# Side-chain replacements in a minibinder against a YolD-like protein

The target is a YolD-like family protein from Niallia, possibly a single domain of it. Its site combines a partly hydrophobic N-terminal helical region with strands and loops bearing charged and aromatic side chains.

Target sequence: MIKDRGTKKWTSIMLPELVEELRDAIYEEEYRTDKPIIDEYQQAEFDSLIDYAMEYNYPVEFTTWHDGYVSVAVGHVHYVDAVGKNFRIKLLDKYESLDRVYMSDVIDVKVIEPN

Starting binder, 93 residues in four helices: QSLADLSDEELIEVVAAAFARGRANALLKRKFREALIERGDEADDPEAFVRRIFEVYEQRYGGPEHRRRRLRRFLENLLETLRARRAARRRQQ

Folding the sequences together gives this model.
Amino acid sequence: MIKDRGTKKWTSIMLPELVEELRDAIYEEEYRTDKPIIDEYQQAEFDSLIDYAMEYNYPVEFTTWHDGYVSVAVGHVHYVDAVGKNFRIKLLDKYESLDRVYMSDVIDVKVIEPN
Amino acid sequence: QSLADLSDEELIEVVAAAFARGRANALLKRKFREALIERGDEADDPEAFVRRIFEVYEQRYGGPEHRRRRLRRFLENLLETLRARRAARRRQQ
Repeated sequence: MIKDRGTKKWTSIMLPELVEELRDAIYEEEYRTDKPIIDEYQQAEFDSLIDYAMEYNYPVEFTTWHDGYVSVAVGHVHYVDAVGKNFRIKLLDKYESLDRVYMSDVIDVKVIEPN
Repeated sequence: QSLADLSDEELIEVVAAAFARGRANALLKRKFREALIERGDEADDPEAFVRRIFEVYEQRYGGPEHRRRRLRRFLENLLETLRARRAARRRQQ
């Protein structure tokens, strides 16, 4: 099979500033997790926090689980897709990148308020 | 050598390979997203640019289904970002 050649190409491109990130990525894949259970009271709390954040235009920190990976997305919720069951987030980077946070993937919500 | 020094095809290959090997953690995804946005902003066809990444993944690497789904979500977000950025630039002109 020819599919192993991707590893050869990847390693032959010298990217010294990414070496530590590559090691961390292998670690994350090895420690994939089971999905946490979110009960109805936690879900109601998340919904209230999101509503509050959208009302005052505060950023929201979403912790999500998808296929064994835990991820964090921080940004403003600018659209709620009730049909697709997701939030559309504008991230706090200089590119104003968009991220889609699926409601079923959310395992924690924090609102980032100004001090 | 940095991601900025790569050709478009080299960058596409590095990204596809990283996802195929399970090496696209949150920090690498952020670095990839930034580099790909800068290239995709200049692309004549952002849909084709993003599609090329998935094609390289499927044609040259492959991988378990969870890695494929992770790449698909990453590319969906990338394309949506590129579209939104183009729309915003048109409104400011």

All structures and changes in binding described here are computed, and none has been checked by experiment. Each candidate is made from the baseline, the best design so far, and compared with it. Replacements are always in the binder, and target residues are marked as such.

## L27P

L27P, in helix 2, is predicted to be very harmful. The leucine rests against target E21, whereas the candidate cannot be placed reliably. Proline lacks a backbone amide hydrogen and probably distorts the helix.

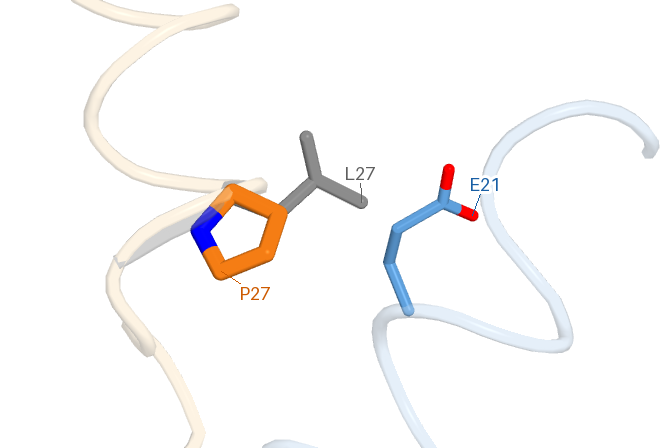
L27P near target E21, overlaid on the earlier pose, with the old side chain gray, the new one orange and target residues blue. The close-ups each come from a single predicted structure, whose polar contacts are dashed; the text goes by what most predictions agree on, which may be fewer bonds.

## V14M and E80L

Together, V14M and E80L rank far lower. In the baseline, V14 in helix 1 touches target W10 and I13, while E80 in helix 4 forms salt bridges with target R88 and R100. Leucine cannot make those bridges, but the new complex is too uncertain to show which replacement matters.

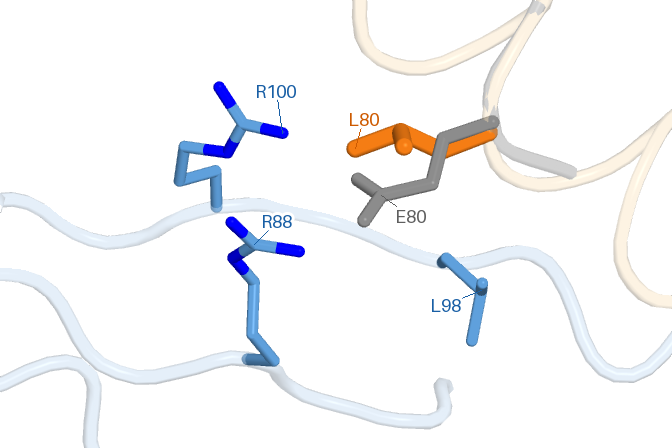
E80L overlaid on the earlier pose, with target R88, L98 and R100.

## E34H

Predicted affinity increases with E34H in helix 2. Histidine preserves the packing against target Y95 and adds a hydrogen bond to target D93. Removing a negative charge near that aspartate plausibly helps too, although contacts near the target's N terminus also rearrange. This candidate becomes the baseline.

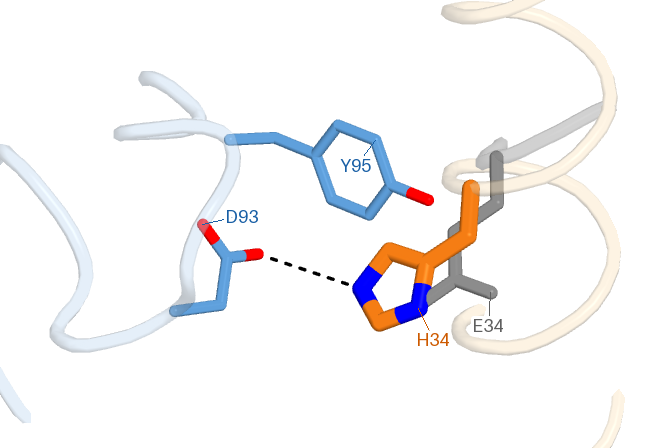
E34H with target D93 and Y95.

## A26H and R73Y

The candidate with A26H and R73Y is inferior by the score. H26 in helix 2 only grazes target E28. In helix 4, tyrosine still meets target Y102 and hydrogen-bonds to the backbone of target R100, but gives up arginine's contacts with target H66 and its salt bridge to target D105. The lost charge pair may explain the decline.

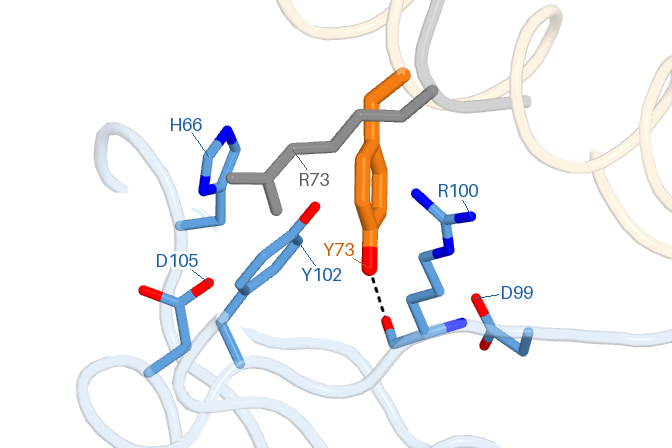
R73Y with target H66, D99, R100, Y102 and D105.

## E13D and H66S

With E13D and H66S, the modelled interaction gets much weaker. E13 in helix 1 lies against target I13 in the baseline, and binder H66 in helix 4 against target D67. Both side chains shorten and no dependable binding geometry emerges, so the cause remains unresolved.

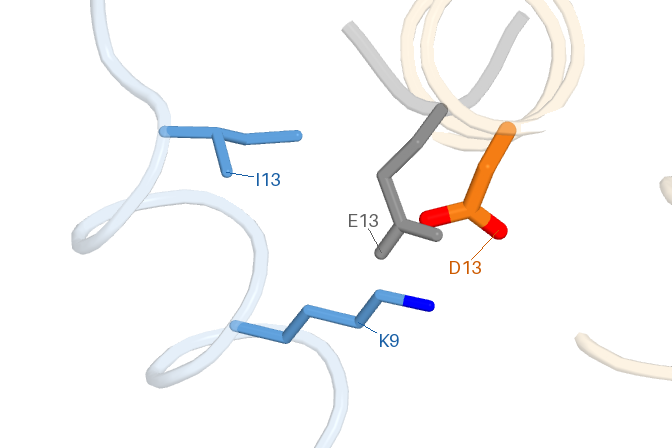
E13D with target K9 and I13.

## V14L and A24I

V14L with A24I ranks far higher. Leucine extends valine's contact with target I13 to target M14. Loop position 24, previously without a stable partner, makes a backbone-to-backbone hydrogen bond with target E28, which also gains a salt bridge from binder K29. Fuller hydrophobic packing and a better seated loop may both contribute. Both replacements are carried forward.

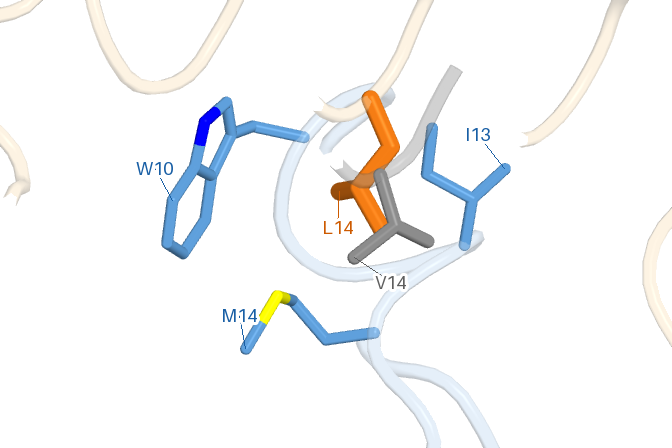
V14L with target W10, I13 and M14.

## I24V and R67L

Predicted affinity decreases sharply with I24V and R67L. Position 24 loses its backbone bond to target E28 and merely brushes target A25, while position 67 in helix 4 loses its salt bridge to target E29. The binder shifts, and its K29 also parts from target E28, suggesting a looser hold on this acidic patch.

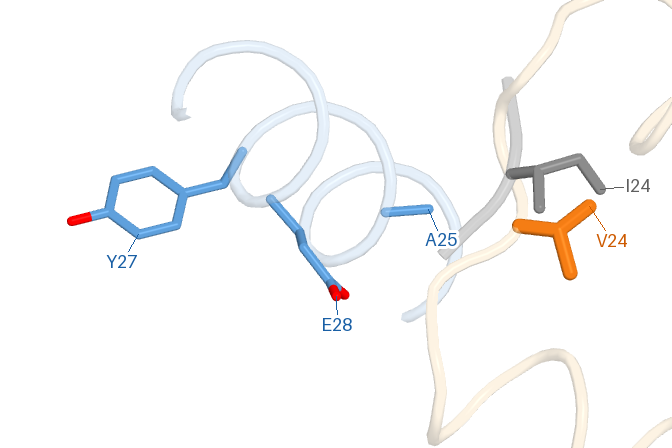
I24V with target A25, Y27 and E28.

## K31L and R73G

Combining K31L and R73G is predicted to be strongly harmful. Leucine in helix 2 touches target E21 but cannot reproduce lysine's salt bridge to it. Glycine abandons target H66, Y102 and D105 and may destabilize helix 4. The binder moves, and either loss of positive charge could be responsible.

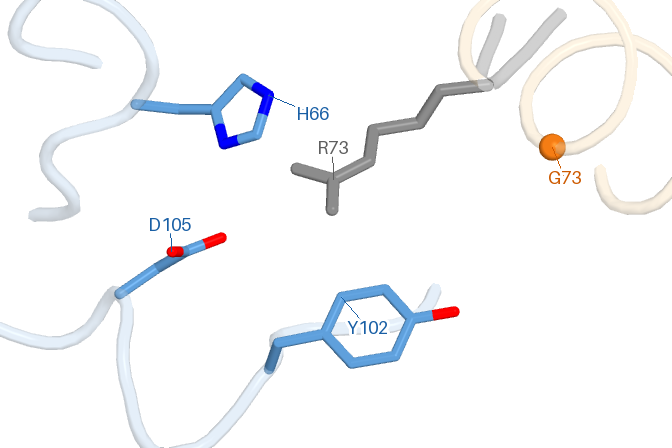
R73G with target H66, Y102 and D105.

## R70I and R73K

The pair R70I and R73K is far inferior by the score. In the baseline, these helix 4 arginines pair with target E28 and D105, respectively, and R70 also contacts target Y69 and S71. The candidate has no trustworthy placement. Isoleucine removes a charge, and lysine may not reproduce arginine's flat, branched hydrogen-bonding group.

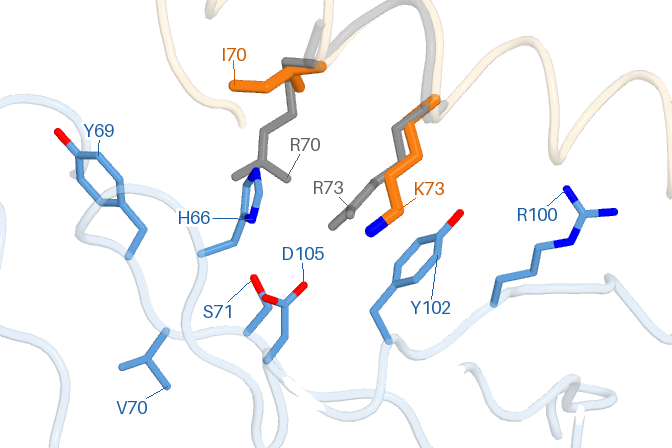
R70I and R73K with target H66, Y69, V70, S71, R100, Y102 and D105.

## E13D and E80D

E13D with E80D is predicted to be helpful. Position 13 gives up a salt bridge to target K9, and position 80 loses target R88 while keeping target L98 and R100. These losses do not explain the gain, which may come from a new salt bridge between binder E76 and target R100. Both replacements enter the baseline.

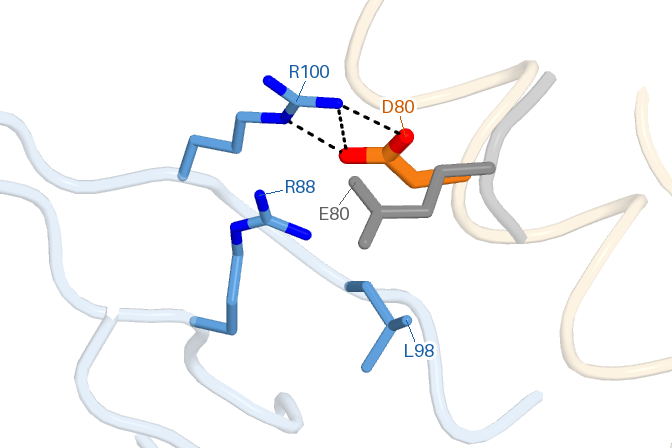
E80D with target R88, L98 and R100.

## H34W

H34W is predicted to be harmless, with no clear benefit. Tryptophan retains histidine's hydrogen bond to target D93 and contact with target Y95, and also reaches target K94. The larger ring apparently adds little, and the baseline keeps histidine.

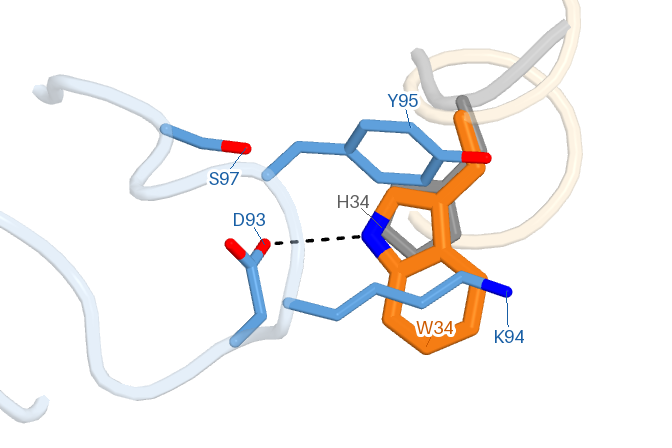
H34W with target D93, K94, Y95 and S97.

## Q1F

Q1F, at the binder's N terminus, makes the modelled interaction much weaker. Glutamine lies against target P16, whereas phenylalanine meets target L18. The binder shifts and its L27 leaves target E21. The ring may favor a local hydrophobic contact at the expense of the wider fit.

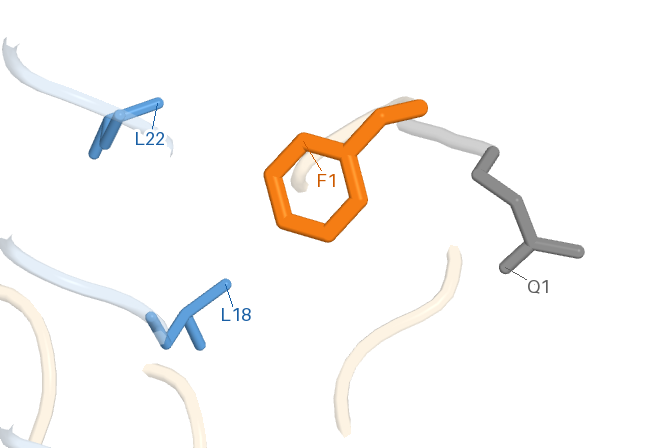
Q1F with target L18 and L22, the old binder overlaid on the new pose.

## L14K and R69E

The candidate carrying L14K and R69E ranks lower. Leucine's contact, now with target T11, disappears with lysine. In helix 4, glutamate forfeits arginine's salt bridge to target D67 and scarcely reaches target H66, and the binder is displaced. Both new charges seem poorly matched to their surroundings, though their effects cannot be separated.

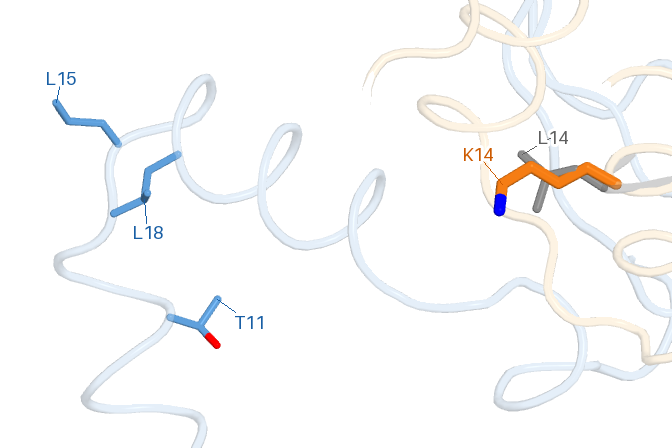
L14K with target T11, L15 and L18.

## H66R

Predicted affinity is essentially unchanged by H66R. Like histidine, arginine sits against target R32, D67 and Y69. It gains a salt bridge to target E29, but loses the hydrogen bond to target Y69 and brings positive charge near target R32. These effects may cancel, and histidine stays.

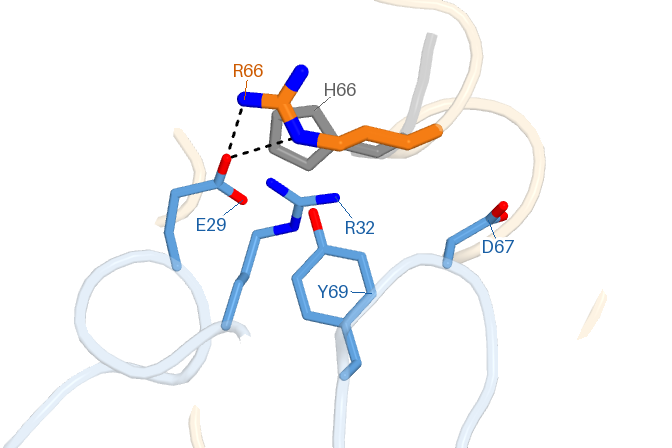
H66R with target E29, R32, D67 and Y69.

## H34D and H66S

H34D with H66S is predicted to be harmful. Aspartate places a like charge beside target D93, where histidine forms a hydrogen bond. Serine loses the packing against target R32 and Y69 and only skims target D67. As the binder shifts, its R67 and R70 lose their salt bridges. Repulsion and reduced packing are both plausible causes.

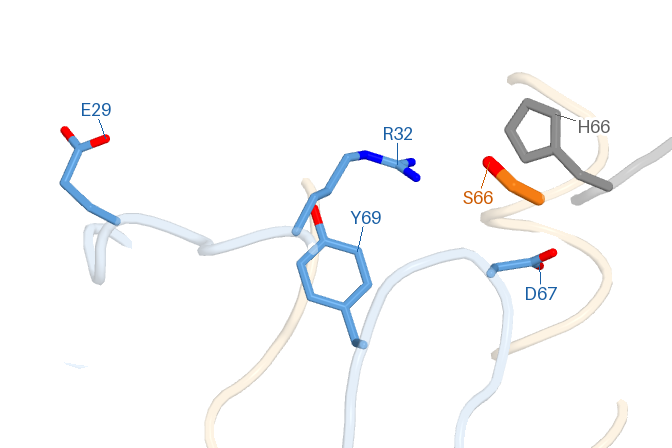
H66S with target E29, R32, D67 and Y69.

## R21S and T81F

A large decrease in predicted affinity follows R21S and T81F. R21 in helix 1 has no persistent partner in the baseline, but T81 in helix 4 fits against target S97 and hydrogen-bonds to the backbone of target L98. Phenylalanine lacks that hydroxyl and may crowd the strand, though the candidate's geometry is too uncertain to confirm this.

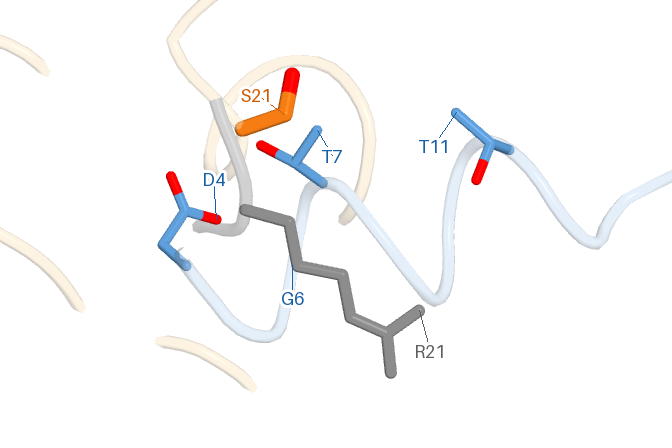
R21S with target D4, G6, T7 and T11.

## L27R and K31A

The modelled interaction gets weaker with L27R and K31A. Arginine keeps leucine's contact with target E21 and takes over lysine's salt bridge to it, while alanine loses lysine's packing against target L18. Moving the charge one helical turn apparently does not replace both roles of K31.

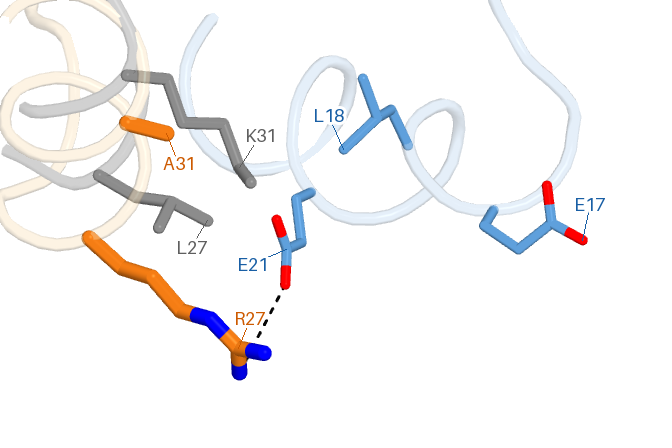
L27R and K31A with target E17, L18 and E21.

## Final design and target preferences

The best design carries E13D, V14L, A24I, E34H and E80D. It ranks far higher than the start, and its interface is predicted with confidence.

Final sequence: QSLADLSDEELIDLVAAAFARGRINALLKRKFRHALIERGDEADDPEAFVRRIFEVYEQRYGGPEHRRRRLRRFLENLLDTLRARRAARRRQQ

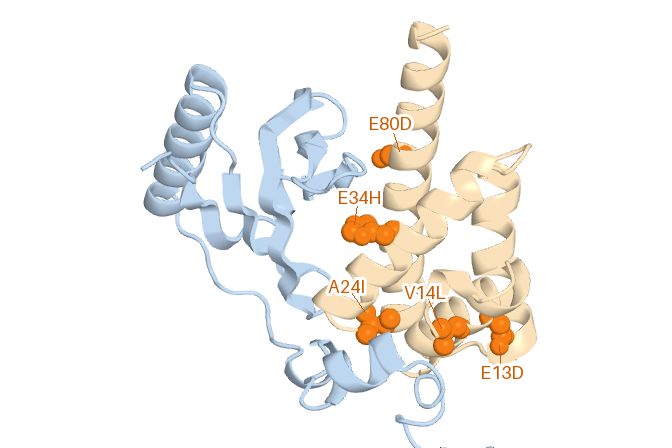
The final complex, with the target pale blue, the binder pale orange and side chains differing from the start as orange spheres.

The predictions favor a binder that meets the target's acidic residues with long, positive side chains. On helix 4, R67, R69, R70 and R73 pair with target E29, D67, E28 and D105, respectively. On helix 2, K29, K31 and R33 pair with target E28, E21 and D93. Target R100 calls for the opposite charge, supplied by binder E76 and D80, while the small polar N77 and T81 of the binder hydrogen-bond to that strand's backbone.

Elsewhere on the binder, the models favor leucine at 14 together with isoleucine at 24, whose backbone meets target E28. Position 34 suits a ring that can donate a hydrogen bond, either histidine or tryptophan, and position 66 accepts histidine or arginine.

The predictions argue most directly against proline at 27 and phenylalanine at 1. Paired replacements also suggest avoiding loss of the contacting arginines or K31, an acid at 34, serine at 66, leucine at 80 and a bulky ring at 81, although the individual costs remain uncertain.